Antibody side chains at the surface of a bacterial DUF2508 protein

Our starting design is an antibody Fv, modelled against the largely helical face of a bacterial DUF2508 domain-containing protein, with both chains taking part. The structures and binding effects here all come from computation, and only experiments could confirm them.

Target: MFNRKKKKKRQEEERLIENIRDAHEEWRKLDRLMQQSIDPSEEGYRQLTVAKAKYFYLLREARIRNINAHS

Starting design: VH: EVKLVESGGGLVQPGGSLRLSCATSGFTFDRYLMAWVRQPPGKALEWLAFIIKFLNLDTTDYSASVKGRFTISRDNSQSILYLQMNTLRAEDSATYYCARGGEDGPALEYWGQGTLVTVSA VL: QVLMTQTPLSLPVSLGDQASISCRSSQSLLVSKDLTQVEWYLQKPGQSPKLLIYKVSNRASGVPDRFSGSGSGTDFTLKISRVEAEDLGVYYCFQDTLVPYTFGGGTKLEIK

Here is the predicted structure of the unmutated complex.
Amino acid sequence: MFNRKKKKKRQEEERLIENIRDAHEEWRKLDRLMQQSIDPSEEGYRQLTVAKAKYFYLLREARIRNINAHS
Amino acid sequence: EVKLVESGGGLVQPGGSLRLSCATSGFTFDRYLMAWVRQPPGKALEWLAFIIKFLNLDTTDYSASVKGRFTISRDNSQSILYLQMNTLRAEDSATYYCARGGEDGPALEYWGQGTLVTVSA
Amino acid sequence: QVLMTQTPLSLPVSLGDQASISCRSSQSLLVSKDLTQVEWYLQKPGQSPKLLIYKVSNRASGVPDRFSGSGSGTDFTLKISRVEAEDLGVYYCFQDTLVPYTFGGGTKLEIK
């Protein structure tokens, strides 16, 4: 029981880290596309802003859980 | 208590270089967006750059006025933010502030006291 | 780059007056509800800027409820319901919706 709680917590943190990496990649990809566009669409700006908000939300979750990728 | 302290300002000739530092304490530095903002004497605030460096994911962006000349960087182990300023011009003369972003976005919640940079011949 | 145009440049008031400061963006910042990021800062003489309002309408911690923010799209407003002496200084709007982020030109709130 005690070891199952530690394993489950680690699996949840690994999923959060993966989600942070995925959200960061999506945000930066959209940002590059919007910066290269001559006439950026309103939908493109909307998608960029949603992706940015998702990344910052997950970053806040990492702060709450005291996750550090360098440790 | 969140604390930000800029240093490294001074007098420099046009074409010169200067490195600003921002020592931070009172928060988990590596998880926050950090930014530089400047203000020429008697003029408006100007956002310059931000940096996020977390989970080996590095993100920086710059205003058009400094892109290619200035480099924002951070040392998460020492909790220090930097601004390397190259090819300085008279119009770069300003008070330079470091600032920390907010919990859920880049809104600048905490600001240092500023350090003065004067570029003159 | 998004230009943020503040009006008025100078706003003389009497203590106790209501004050209203406008900020207009050069392009729409309406991307979806609750995701528009516009801030208001106050800079008192000789001091660093202080965050008053974030994400259009949310008061920062410790900011009195006489300050309110509103707006969407291109038009954003800061209102002060009863100006006090501590409210005097230069107000800046800031958009952090679209990179590069930009400040408005400032509005000086001063006594008549």

Numbering runs sequentially along each chain. Heavy-chain CDR1 and CDR3 meet around the target's R63, while CDR2 lies across target I20, H24, W27, F56 and L59. The light chain covers target Y45 through K52. Each change is made on the best design so far, which we call the template.

Trial 1 is light-chain L35S, and it is predicted to leave the stability of the complex about the same. The CDR1 leucine rests against target T49 and V50, whereas the small, polar serine keeps no consistent contact. That packing seems to contribute little. We keep the template.

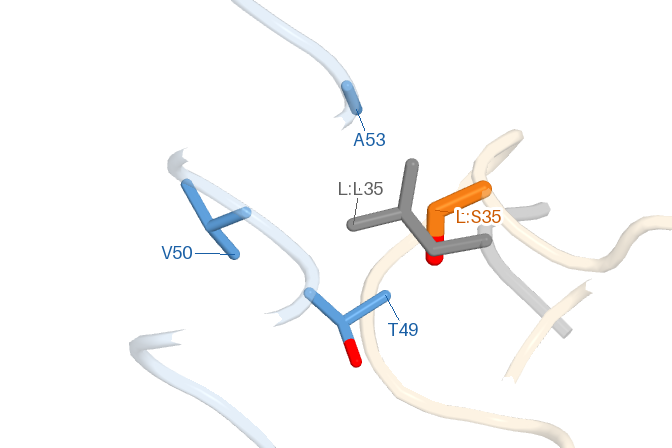
Light-chain L35S beside target T49, V50 and A53, with the old side chain gray, the new one orange and target residues blue. Throughout, dashed lines are the polar contacts of just the one model drawn; a bond that most other predictions lack is treated as absent in the text.

In trial 2, heavy-chain L33F is predicted to destabilize the complex. Leucine in this CDR1 position leans on target F56, and with phenylalanine no reliable binding arrangement emerges. A rigid ring may be too bulky for the space between target F56 and W27.

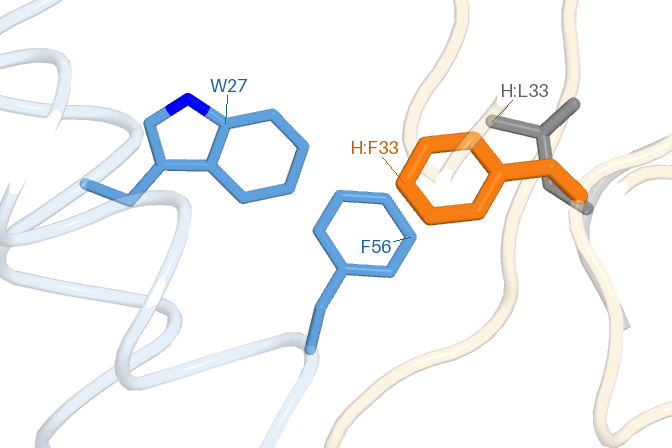
Heavy-chain L33F, overlaid on the template's pose, near target W27 and F56.

Trial 3, heavy-chain R31D, is also expected to destabilize the complex. The CDR1 arginine lies along target R63 and N66, hydrogen bonding to N66 and the backbone of I67, while its own backbone bonds to R63. Aspartate might seem a natural partner for R63, yet the variant cannot be placed with confidence. Perhaps it is too short to replace those contacts.

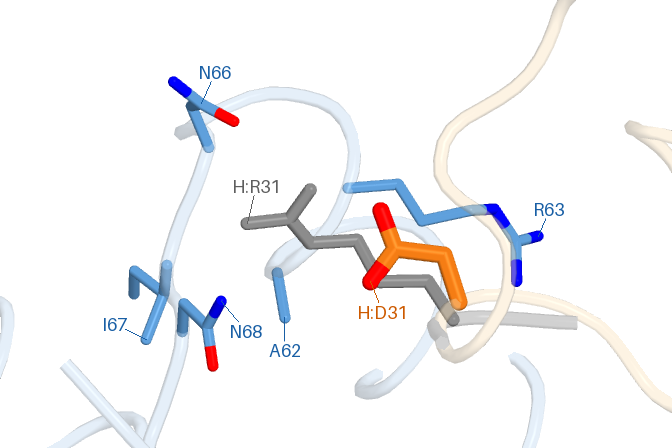
Heavy-chain R31D, overlaid on the template's pose, near target R63, N66 and I67.

With light-chain D96L in trial 4, the prediction is a more stable complex. Both residues hydrogen bond to target K52 through their CDR3 backbone, so the contacts don't explain the gain. Removing a charge may help the loop settle, but that is conjecture. This design becomes the template.

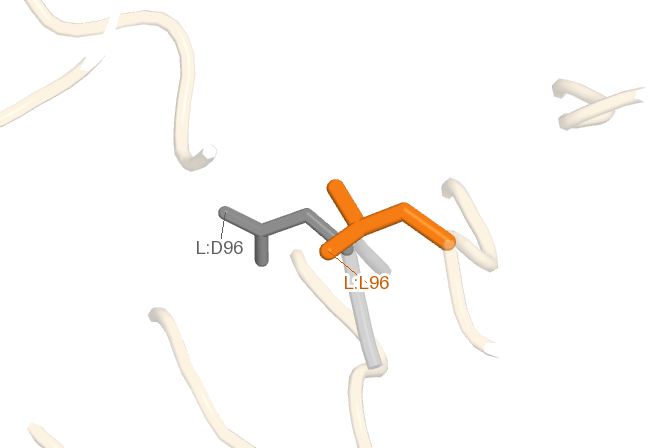
Light-chain D96L, with no target residue near enough to be drawn.

Trial 5 makes heavy-chain R31I, which is predicted to destabilize the complex. Isoleucine still touches target R63, but the hydrogen bonds to R63 and the I67 backbone disappear. The antibody shifts, and heavy-chain L55 leaves target A69. A short, branched hydrocarbon apparently cannot replace arginine's reach and hydrogen bonding.

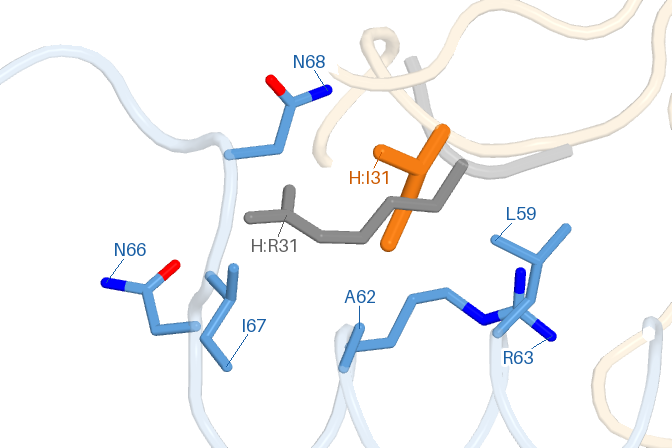
Heavy-chain R31I among target A62, R63, N66 and I67.

Trial 6 tests heavy-chain R31D on the current template, and it is predicted to destabilize the complex severely. Arginine's links to target R63 and I67 again give way to an uncertain placement. Aspartate is too short to reach the I67 backbone and has no side-chain hydrogen to donate, which may be why.

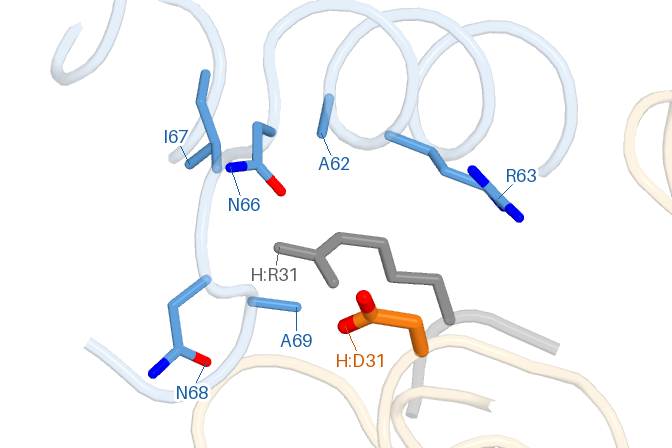
Heavy-chain R31D near target R63, N66, I67 and A69.

For heavy-chain G105E in trial 7, a large destabilization is predicted. This CDR3 glycine only grazes target F56, and the glutamate variant finds no convincing fit. The new side chain probably crowds a charge against an aromatic surface, or the loop may need glycine's flexibility.

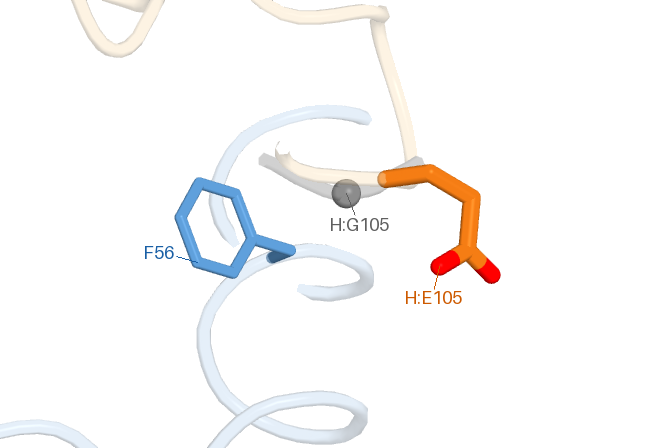
Heavy-chain G105E, overlaid on the template's pose, beside target F56.

Trial 8 brings light-chain Y101K, expected to destabilize the complex greatly. The CDR3 tyrosine makes only marginal contact with target K52, and with lysine the binding geometry is unresolved. Two neighbouring positive charges could repel, and the lost ring may also have supported the antibody's own loops.

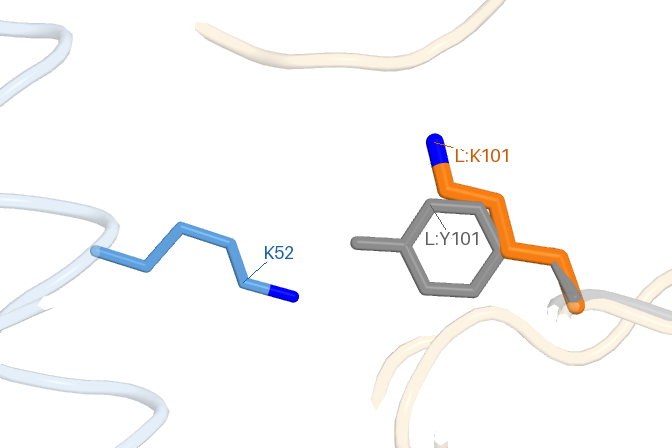
Light-chain Y101K, overlaid on the template's pose, beside target K52.

Light-chain L35K, in trial 9, is predicted to leave the complex much less stable. In this template the leucine just brushes target T49, and lysine yields no dependable arrangement. Since serine was tolerated earlier, losing leucine is unlikely to be the whole problem. A long, positive side chain near target R46 is the more plausible cause.

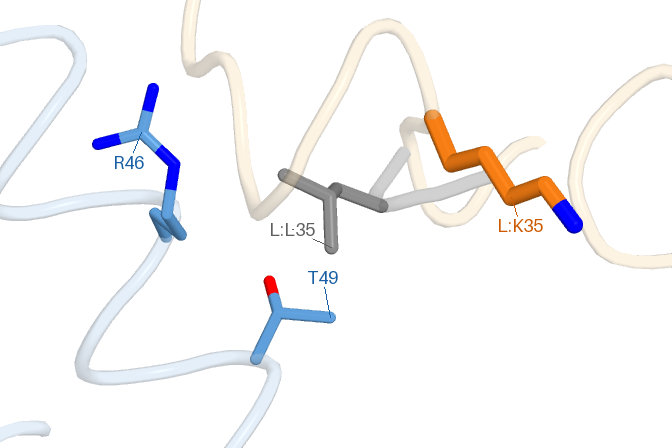
Light-chain L35K, overlaid on the template's pose, near target R46 and T49.

In trial 10, heavy-chain Y32L is computed to destabilize the complex. The CDR1 tyrosine both lies against target R63 and hydrogen bonds to it, while leucine scarcely reaches it. Heavy-chain L33 also loses target F56. New contacts from heavy-chain F54 to target N68 and heavy-chain E103 to target R63 apparently cannot compensate. A flat ring with a polar tip seems well suited to this arginine.

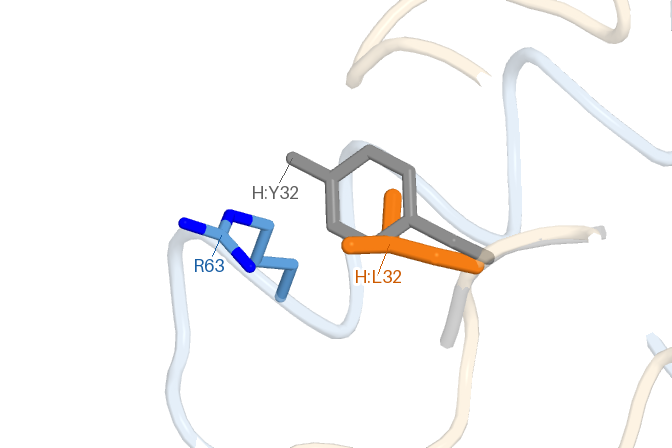
Heavy-chain Y32L beside target R63.

Trial 11 is heavy-chain L57S, and the complex is predicted to be strongly destabilized. The CDR2 leucine spans target R21 and H24. Serine keeps H24 and adds a hydrogen bond to target Y55, but gives up R21. Heavy-chain L55 also loses target I20, although heavy-chain R31 gains contact with target N66. Nonpolar coverage of this helix appears to be worth more than the added hydrogen bond.

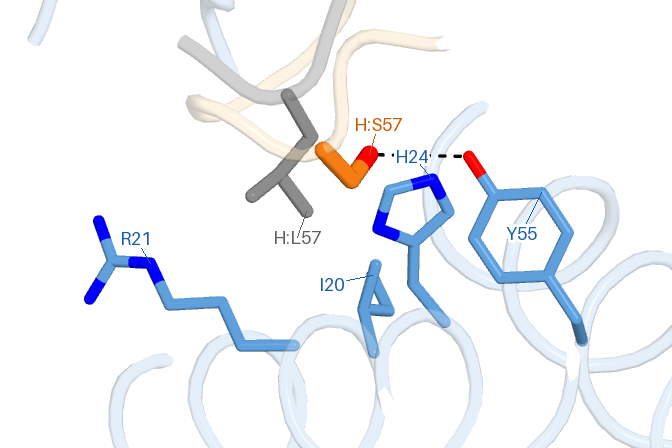
Heavy-chain L57S among target I20, R21, H24 and Y55.

A less stable complex is the prediction for trial 12, heavy-chain P106N. The CDR3 proline sits against target F56, whereas asparagine has no lasting contact and the antibody adopts a different pose. Proline likely supplies both a nonpolar surface and a constraint on the loop's shape.

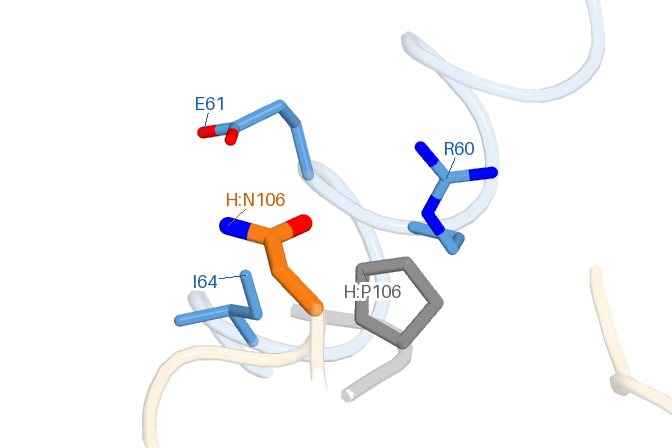
Heavy-chain P106N, with the template overlaid on the new pose, near target R60, E61 and I64.

Trial 13, heavy-chain N56L, is predicted to have little effect on stability. The CDR2 asparagine hardly meets the target's terminal S71, and leucine finds no regular partner. Elsewhere, heavy-chain R31 gains target N66 and the backbone of light-chain T97 bonds to target K52, while heavy-chain L55 loses target A69. Position 56 seems peripheral, and the template stays.

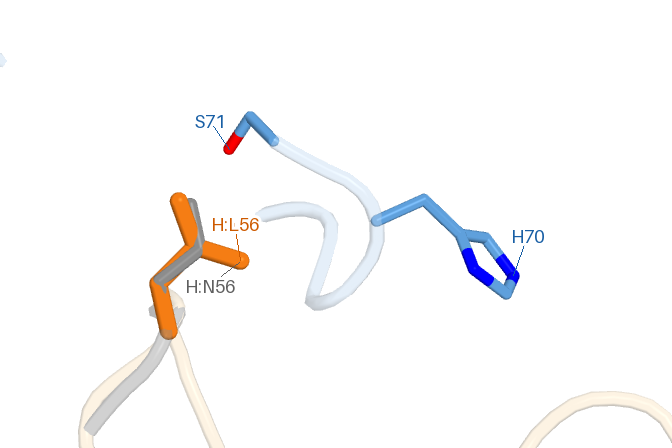
Heavy-chain N56L near target H70 and S71.

In trial 14, heavy-chain R31Y is predicted to stabilize the complex greatly. Tyrosine keeps the hydrogen bond to the target's I67 backbone and packs against A62, R63, N66, I67 and A69, though the backbone bond to R63 goes. Heavy-chain E103 also settles against target R63. The likely advantage is that tyrosine combines reach and a hydrogen bond donor, which aspartate and isoleucine lack, with a broad ring and no positive charge beside R63. It joins light-chain D96L in the new template.

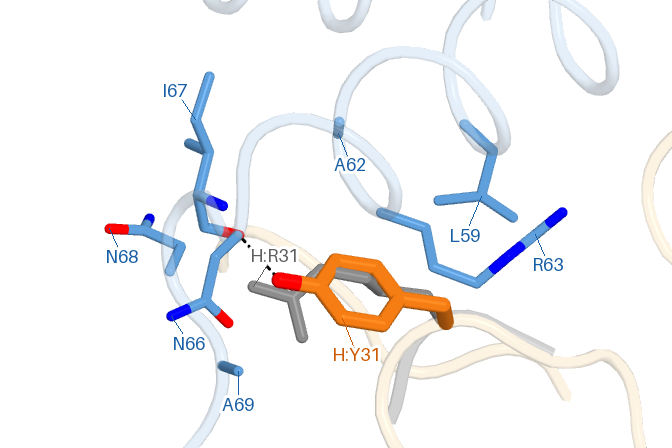
Heavy-chain R31Y among target A62, R63, N66, I67 and A69.

Trial 15 makes heavy-chain E103D, with predicted stability essentially unchanged. The shorter CDR3 residue retains the salt bridge and packing with target R63 but loses its backbone hydrogen bond, while light-chain L35 picks up target V50. Either acid appears to serve, and the template keeps glutamate.

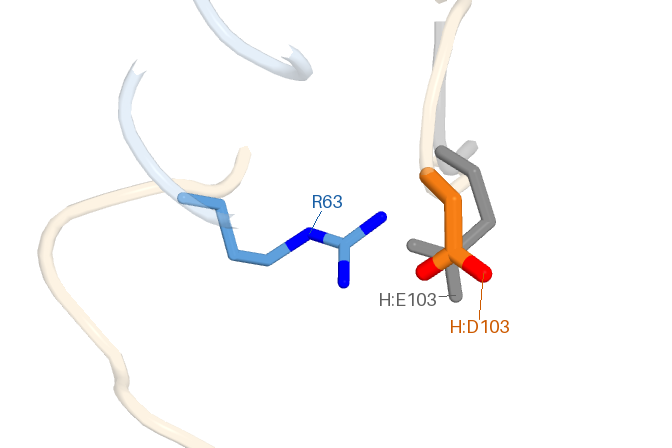
Heavy-chain E103D beside target R63.

Heavy-chain I52V, in trial 16, is expected to destabilize the complex. The CDR2 isoleucine bridges target W27 and F56, while valine touches Y55 and F56 and lets go of W27. Heavy-chain L55 loses target I20, although light-chain V31 gains target T49. One extra carbon seems to matter for filling this aromatic patch.

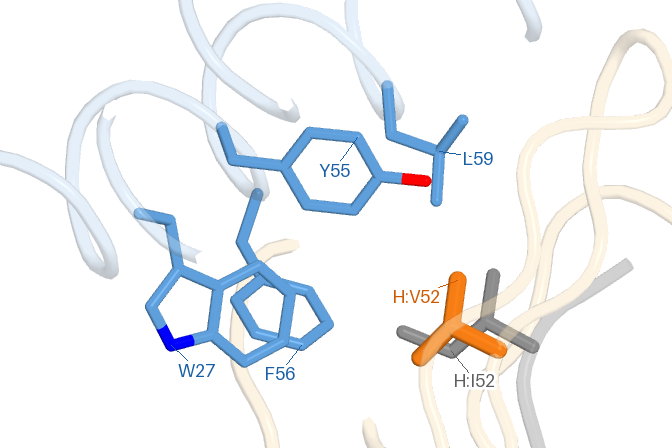
Heavy-chain I52V among target W27, Y55, F56 and L59.

The best design overall carries light-chain D96L and heavy-chain R31Y. It is predicted to form a far more stable complex than the starting design, with moderate confidence in the modelled interface.

Final design: VH: EVKLVESGGGLVQPGGSLRLSCATSGFTFDYYLMAWVRQPPGKALEWLAFIIKFLNLDTTDYSASVKGRFTISRDNSQSILYLQMNTLRAEDSATYYCARGGEDGPALEYWGQGTLVTVSA VL: QVLMTQTPLSLPVSLGDQASISCRSSQSLLVSKDLTQVEWYLQKPGQSPKLLIYKVSNRASGVPDRFSGSGSGTDFTLKISRVEAEDLGVYYCFQLTLVPYTFGGGTKLEIK

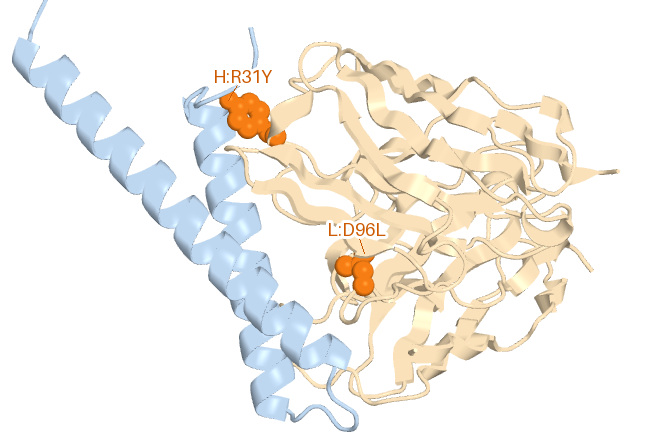
The final complex, with the target pale blue, the antibody pale orange, and light-chain D96L and heavy-chain R31Y as orange spheres.

So what does this target want? Around its R63 and the following loop, the predictions favor tyrosines at heavy-chain 31 and 32, which pack and hydrogen bond, and either acid at heavy-chain 103. Over target W27 and F56, they favor closely fitted nonpolar residues, namely heavy-chain L33, I52 and P106, with glycine kept at 105. Heavy-chain L57 supplies the preferred cover for target R21 and H24. In the light chain, they favor leucine over aspartate at 96, for unclear reasons, and keeping Y101.

The predictions argue against aspartate or isoleucine at heavy-chain 31, leucine at 32, added bulk or charge beside target F56, and smaller residues at heavy-chain 52 and 57. They also disfavor lysine at light-chain 35 or 101, near the target's positive R46 and K52. Serine at light-chain 35 and leucine at heavy-chain 56 are tolerated, but bring no predicted gain.